# Side-chain swaps in a nanobody against a Pseudomonas DUF1795 protein

The nanobody covered a stretch of β-strands and adjoining loops on its target, a DUF1795 domain-containing protein from Pseudomonas. This surface mixed aliphatic and aromatic side chains with polar and acidic ones.

Target sequence: MPAEISQKDGLTLTILPCPSGRPGCILVRLTGTALQAEIASEKNSAGDVPQPLEEFFMLAAQLEEGVTQDWLSEGQDLAFSASKDPFFPEGVFLRIYLGSTSDDDCDWQINGSLLLTPPQIALFAEKLKQI

Starting nanobody: EVQLLESGGGEVQPGGSLRLSCAASGFTLSDYPMSWYRQAPGKQREWVSTIHPLGITLYAESVKGRFTISRDNAKNTLYLQMSSLRAEDTAVYYCAKRKGSGGPRYNEDNYYWGQGTLVTVKP

This is the structural model for those sequences.
């Protein structure tokens, strides 16, 4: 089942398994009124120490003031950054980067953001465990 | 066409500092993940650091706390500030941009590379 999270009147982030069934492969969609973007990426994180994607979201739901949580895929085509909103104490500001998959002639990237609540993020993290 | 030109290498004493630069053309540097790699004689290329469009920075454990990756978007230039240099940091340093946005980071065929700039830390 897809994992989905939305800001009211804003963007929706959807994550689901790749149709191929390849382990660790995910499809990531960012959709809005006039936007529909999707990439295939991996749940594996960049860096020397792996960080599961669901762990990033669990930590994002528990952010302390002044703390930023970051996550970057091994292929660097997918990234998330979460921080507390200084003006809305219940708000977590989630920034998202999607870059195109390898394609010689179609090189694009987008950035999006969602203002979310910790309960929304915690539920999304639980759904990610099943993917 | 993508072009990357490294500079700033040289000889330095242990504990010293150097700042490497990588001038990019053919793309907007801030729109893509950018990396530094290094290669010591007789060794495979080793990942050093990455800066991502969201401002996320990552470092290999061996350089964490000593090296800082940054960029100047107005100059379309990537930097690596190296401090507390050690003999084991001696290598040719390469600026790298991925071809497209996917694929394993350790496959050299998936990157555009600069010519490299030599850093020598004297024993």
């Amino acid at each position: 089942m897809p994992a989905e999270i939305s800001q009211k009147d804003g963007l929706t982030l959807t994550i689901l398994p790749c149709p191929s069934g390849r382990p660790g492969c995910i499809l990531v969609r960012l959709t809005g009124t006039a936007l529909q973007a999707e990439i295939a990426s991996e749940k594996n994180s960049a860096g020397d120490v792996p960080q599961p994607l669901e762990e990033f979201f669990m930590l994002a739901a528990q952010l302390e003031e002044g703390v930023t949580q970051d996550w970057l895929s091994e292929g660097q085509d997918l990234a998330f950054s979460a921080s507390k909103d200084p003006f809305f104490p219940e708000g977590v500001f989630l920034r998202i980067y999607l870059g195109s998959t390898s394609d010689d002639d179609c090189d694009w990237q987008i950035n999006g953001s969602l203002l979310l609540t910790p309960p929304q993020i915690a539920l999304f993290a639980e759904k990610l465990k099943q993917i | 066409e993508v072009q990357l030109l490294e500079s700033g290498g040289g000889e330095v004493q242990p504990g010293g500092s150097l700042r490497l630069s990588c001038a990019a053309s053919g793309f907007t540097l801030s729109d893509y993940p950018m990396s530094w790699y290094r290669q010591a004689p007789g060794k495979q290329r080793e990942w050093v650091s990455t800066i991502h469009p969201l401002g996320i920075t990552l470092y290999a454990e061996s350089v964490k706390g000593r090296f800082t990756i940054s960029r100047d978007n107005a100059k379309n230039t990537l930097y690596l500030q190296m401090s507390s240099l050690r003999a084991e940091d001696t290598a040719v340093y390469y600026c790298a941009k991925r071809k497209g946005s996917g694929g394993p980071r350790y496959n050299e065929d998936n990157y555009y590379w600069g010519q490299g700039t030599l850093v020598t830390v004297k024993p």

All structures, and every verdict on whether a swap strengthened, weakened or maintained binding, were computed rather than measured. Each variant was made from, and compared with, the best design so far, called the incumbent. Numbering is sequential along each chain and follows no antibody scheme.

## Pro33 to Ser and Leu54 to Phe

Predicted affinity was higher with these swaps, and the variant became the incumbent. In CDR1, Pro33 had rested against target Gln76, whereas serine hydrogen-bonded to it. In CDR2, Leu54 had lain on target Ala79, Phe80, Arg95 and Tyr97; the larger phenylalanine kept these partners and also reached Ser81, Ile96 and Asn111.

Some contacts were lost, including that of binder Pro53 with target Tyr97. Broader coverage of the strands and the new hydrogen bond plausibly outweighed the losses, although neither swap was tested alone.

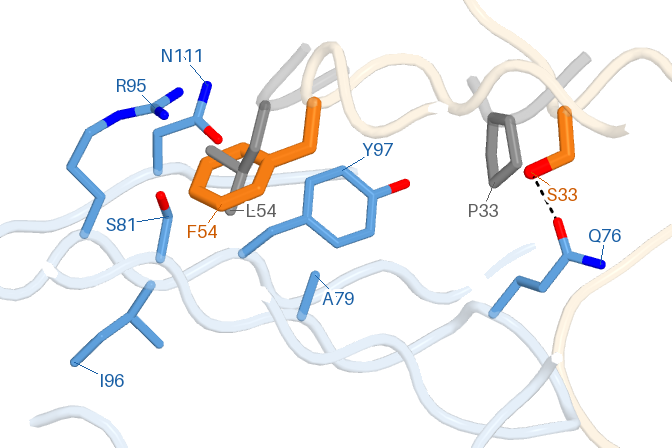
Leu54 to Phe and Pro33 to Ser, with old side chains gray, new ones orange, and target residues including Gln76, Arg95 and Tyr97 blue. The close-ups each come from a single predicted structure, whose polar contacts are dashed; some don't hold up in repeat predictions, and the text doesn't count them.

## Pro104 to Ser and Arg105 to Ser

This CDR3 pair left predicted affinity essentially unchanged, and the incumbent stayed. Pro104 had grazed target Glu74, and its replacement found no lasting partner. Arg105 had leaned on target Glu74 and hydrogen-bonded to the backbone of target Gly47, while Ser105 bonded to Glu74 instead. One polar contact apparently compensated for another, suggesting that the long, positive side chain was dispensable.

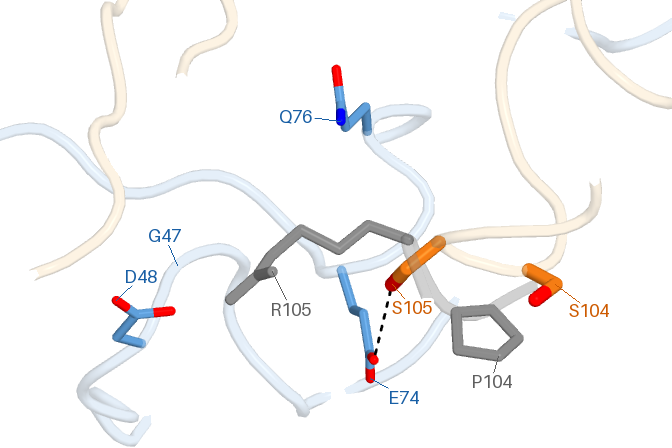
Arg105 to Ser and Pro104 to Ser, with target Gly47, Asp48, Glu74 and Gln76.

## Thr50 to Ser, His52 to Asn and Arg105 to Lys

Together, these swaps were expected to reduce affinity sharply, and the variant could not be placed reliably on the target. His52 in CDR2 had nestled against target Leu72, Gln76 and Tyr97 while hydrogen-bonding to the Gln76 backbone. Asparagine remains polar but lacks a ring for such packing. Since binder Thr50 made little contact and Arg105 had tolerated serine, losing the histidine was the likeliest cause.

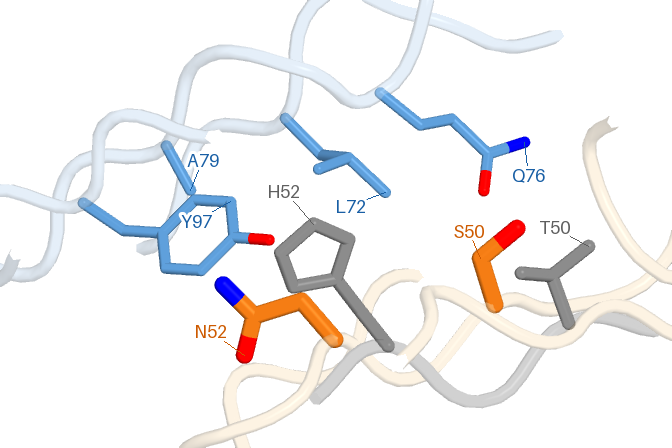
His52 to Asn and Thr50 to Ser beside target Leu72, Gln76, Ala79 and Tyr97.

## Asp31 to Gln and Ile56 to Lys

Predicted affinity was far lower, and no trustworthy complex emerged. Asp31 in CDR1 had bonded to target Gln109 through its backbone, which glutamine could in principle also do. Ile56 in CDR2 had lain against target Asp70. Lysine might seem a natural partner for that acid, but a compact, branched side chain may have fitted better.

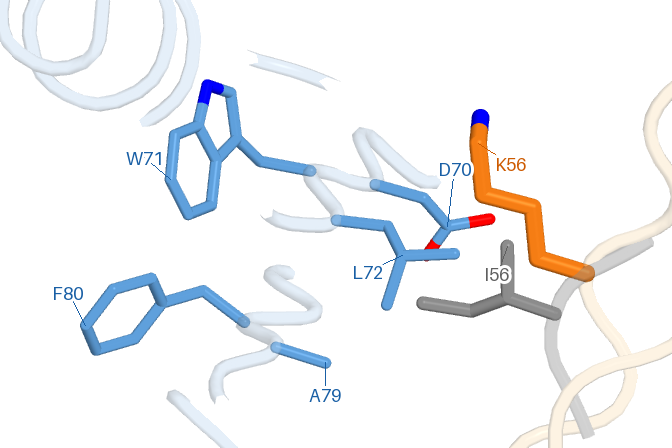
Ile56 to Lys near target Asp70, Trp71 and Leu72.

## Leu58 to His, Ser101 to Gly and Gly102 to Lys

This variant fell far below the incumbent in predicted affinity, with its binding mode unresolved. Leu58 in CDR2 had covered target Ala46 and Leu72, a nonpolar patch probably less suited to histidine. In CDR3, Ser101 had contacted target Gly99, and Gly102 had skimmed target Gly75 and Asp77. Shifting the flexible glycine along the loop may also have altered its shape.

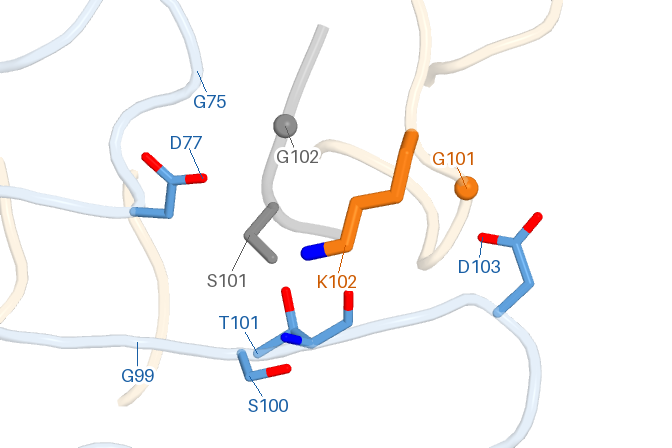
Ser101 to Gly and Gly102 to Lys, overlaid on the incumbent's pose near target Gly75, Asp77 and Gly99.

## Asp31 to Asn, Tyr32 to Arg and Ser33 to Tyr

Rewriting this part of CDR1 greatly lowered predicted affinity and left the interface uncertain. Binder Tyr32 had only brushed target Asp107, and binder Asp31 had used its backbone, but Ser33 had hydrogen-bonded to target Gln76. Tyrosine carries its hydroxyl much farther out than serine and may have crowded that site.

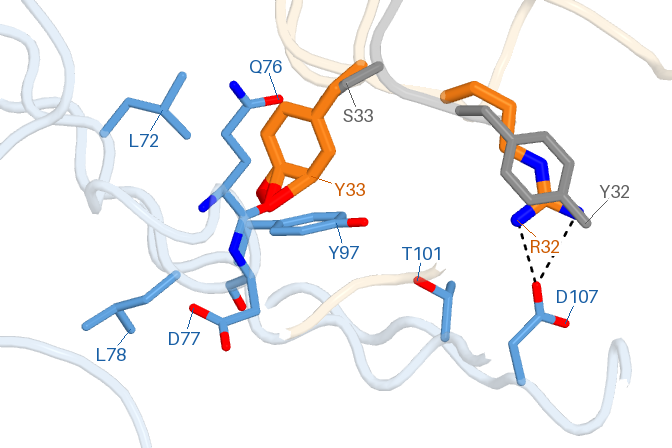
Ser33 to Tyr and Tyr32 to Arg, with target Gln76, Tyr97 and Asp107.

## Ser33 to Pro, Phe54 to Leu and Gly103 to Leu

A large loss of affinity was predicted, without a dependable model of the complex. Restoring the starting residues at binder positions 33 and 54 presumably surrendered the hydrogen bond to target Gln76 and the wider strand coverage. Leucine also added bulk in CDR3, where Gly103 had passed lightly over target Glu74 and Gly75.

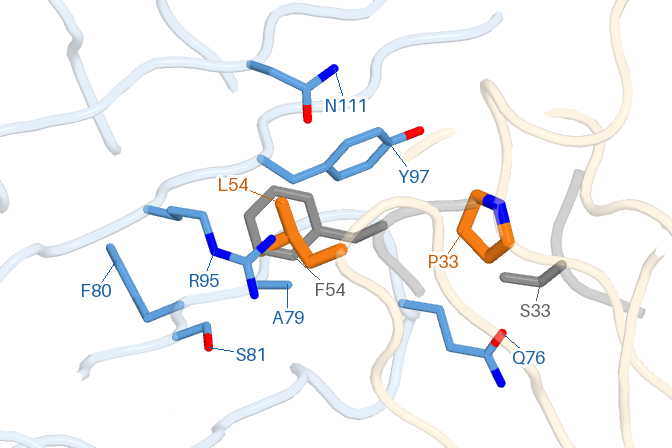
Phe54 to Leu and Ser33 to Pro, with target Gln76, Phe80 and Tyr97.

## Ile56 to Lys and Ser101 to Asn

This pair was expected to reduce affinity severely, and its placement was doubtful. The swaps replaced the residues resting on target Asp70 and Gly99, respectively. Another loss involving Lys56 strengthened the suspicion against it, although the larger Asn101 could also have disturbed CDR3.

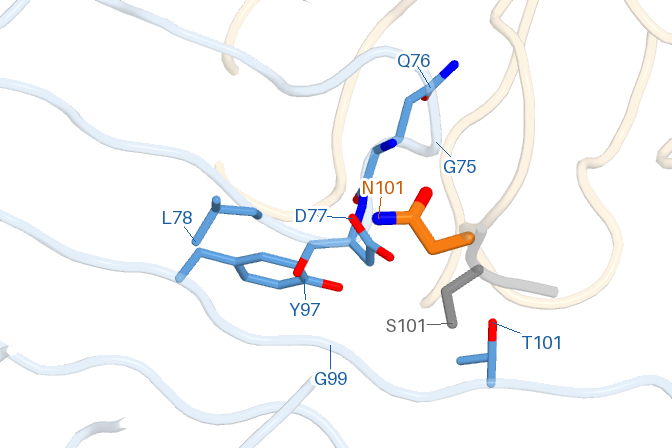
Ser101 to Asn, overlaid on the incumbent's pose near target Asp77, Gly99 and Thr101.

## Ser33 to Pro, Phe54 to Leu and Gly103 to Ile

Predicted affinity was again much lower, with no reliable structure to inspect. The nanobody lost the serine that bonded to target Gln76 and the ring that spanned the strands. Branched isoleucine may additionally have restricted the CDR3 backbone, but its effect could not be separated from the reversions.

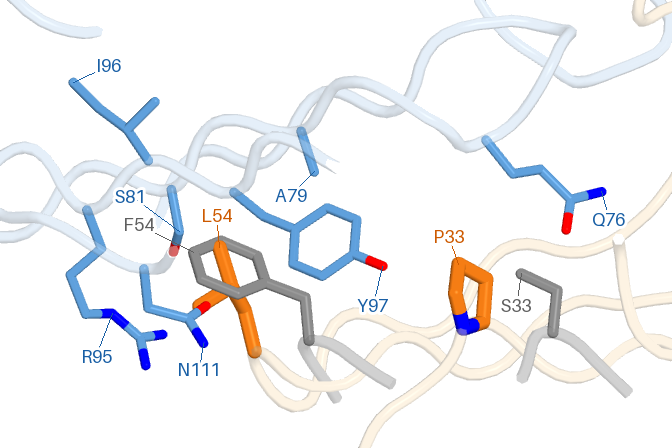
Phe54 to Leu and Ser33 to Pro beside target Gln76, Ile96 and Asn111.

## Gly102 to Ser and Pro104 to Ser

Modelled affinity held about level, so these swaps were not carried forward. Binder position 102 exchanged faint contacts with target Gly75 and Asp77 for an equally faint one with target Ser102. Binder position 104 lost its marginal contact with target Glu74. Small polar residues seemed acceptable at these lightly engaged CDR3 sites.

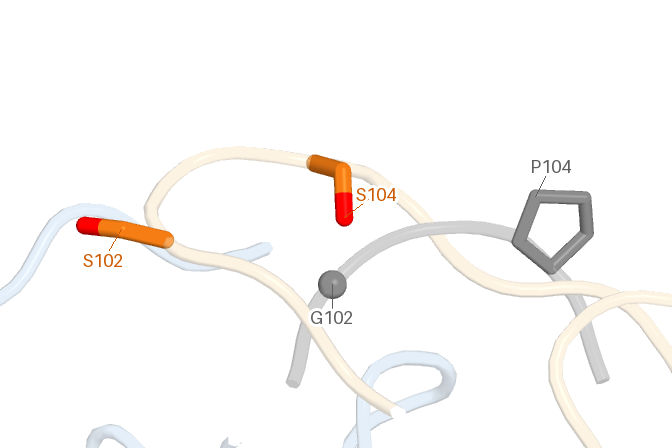
Gly102 to Ser and Pro104 to Ser, with the incumbent overlaid on the variant's pose.

## Ser33 to Asp and Gly103 to Tyr

Predicted affinity dropped steeply, and the variant had no well-defined position on the target. Aspartate put a negative charge where serine had bonded to target Gln76, in a loop already carrying Glu74 and Asp77. Tyrosine added a large ring beside that same target loop. Either repulsion or crowding could have been responsible.

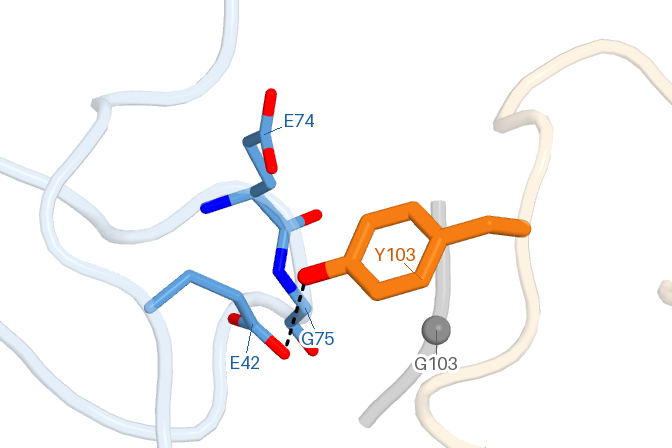
Gly103 to Tyr near target Glu42, Glu74 and Gly75.

## His52 to Tyr and Gly100 to Ile

These swaps were expected to reduce affinity greatly and yielded no credible binding geometry. Tyrosine retained a ring but may have been too long for the space among target Leu72, Gln76 and Tyr97. Alongside the asparagine variant, this hinted at a specific fit for histidine. However, replacing the flexible CDR3 Gly100, which had only grazed target Ser102, offered another explanation.

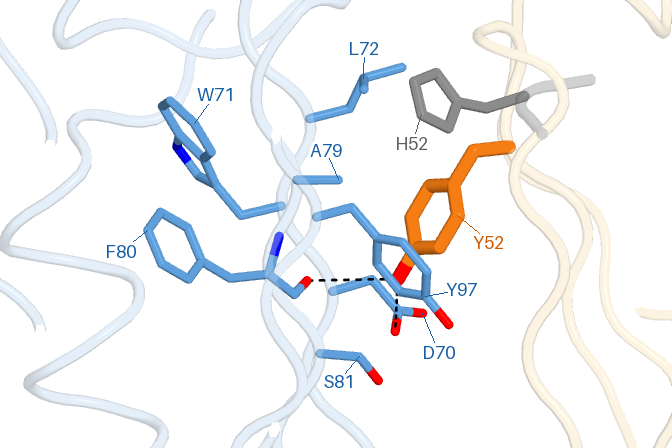
His52 to Tyr among target Leu72, Ala79 and Tyr97.

## Asp31 to Ser, Tyr32 to Lys and Leu58 to Trp

Computed affinity was far lower, and the new contacts could not be established. Tryptophan may have overfilled the space leucine occupied against target Ala46 and Leu72. The CDR1 swaps made the nanobody more positive near target Asp107 and Gln109, but any attraction gained was evidently insufficient.

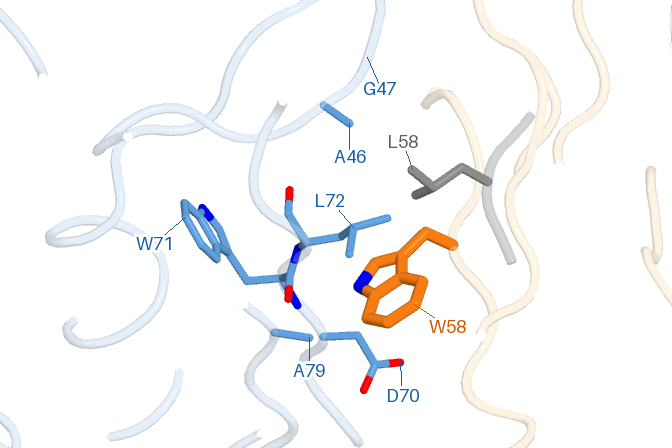
Leu58 to Trp beside target Ala46, Gly47 and Leu72.

## Ser101 to Pro, Pro104 to Ser and Arg105 to Ser

This combination was expected to enhance affinity greatly and became the incumbent. Whereas Ser101 had touched only target Gly99, Pro101 fitted against target Asp77, Gly99, Ser100 and Cys106, and its backbone hydrogen-bonded to target Thr101. Binder Ser104 remained peripheral, while Ser105 bonded to target Glu74 and Gln76, replacing arginine's link to Gly47.

Elsewhere, binder Lys99 gained a salt bridge to target Asp104, and binder Tyr32 bonded to target Asp105 and met Cys106. Because the two serine swaps alone had been neutral, proline appeared decisive, at least in their company. Its ring restricts the backbone and may have held CDR3 in a shape complementary to the target.

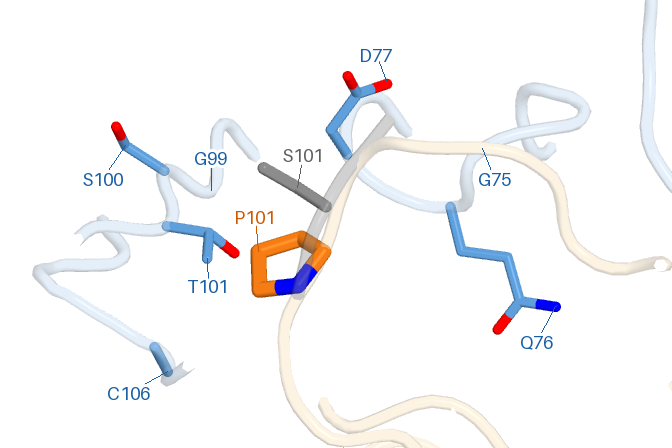
Ser101 to Pro, with target Asp77, Gly99, Ser100, Thr101 and Cys106.

## Ser33 to Asp, Phe54 to Asp and Ser104 to Lys

Predicted affinity was far lower than the new incumbent's, and no convincing complex was obtained. Asp54 replaced the broad ring over target Ala79, Phe80 and Tyr97 with a small charge that would be costly to bury, even near target Arg95. Asp33 again brought charge toward target Gln76. Both seemed likelier causes than the lysine at binder position 104, where serine had scarcely reached target Glu74.

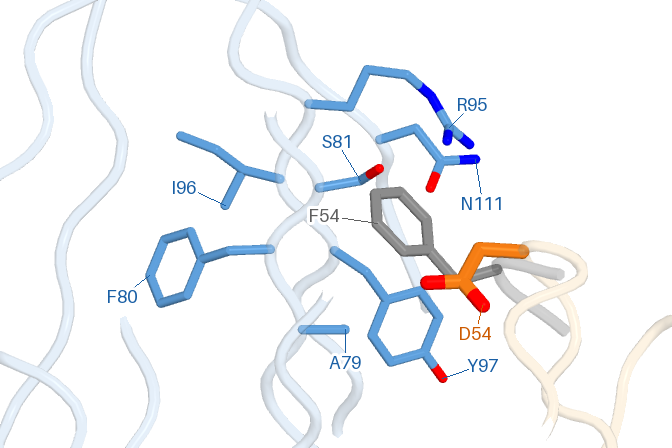
Phe54 to Asp, overlaid on the incumbent's pose near target Ala79, Phe80, Arg95 and Tyr97.

## What the target wants from a binder

The best design carried Pro33 to Ser, Leu54 to Phe, Ser101 to Pro, Pro104 to Ser and Arg105 to Ser. Its interface was confidently modelled, and its predicted affinity was far higher than the starting nanobody's.

Final sequence: EVQLLESGGGEVQPGGSLRLSCAASGFTLSDYSMSWYRQAPGKQREWVSTIHPFGITLYAESVKGRFTISRDNAKNTLYLQMSSLRAEDTAVYYCAKRKGPGGSSYNEDNYYWGQGTLVTVKP

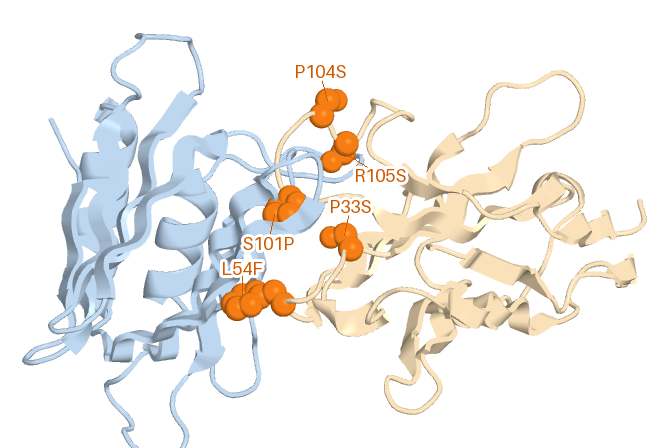
The final complex, with the target pale blue, the nanobody pale orange and the changed side chains as orange spheres.

The predictions favored an aromatic ring at binder position 54 across the target's strands, with histidine at 52 and a small, neutral hydrogen-bonding residue at 33 engaging target Gln76. They also favored keeping aliphatic Ile56 and Leu58 against target Leu72. In CDR3, the preference was for proline at 101, with serine accepted at 104 and 105, and Lys99 paired with target Asp104.

The predictions disfavored variants with acids at binder positions 33 or 54, lysine at 56, replacements of His52 or Leu58, or bulky residues at 33, 100 or 103. Those swaps always came with others, so each warning remains provisional.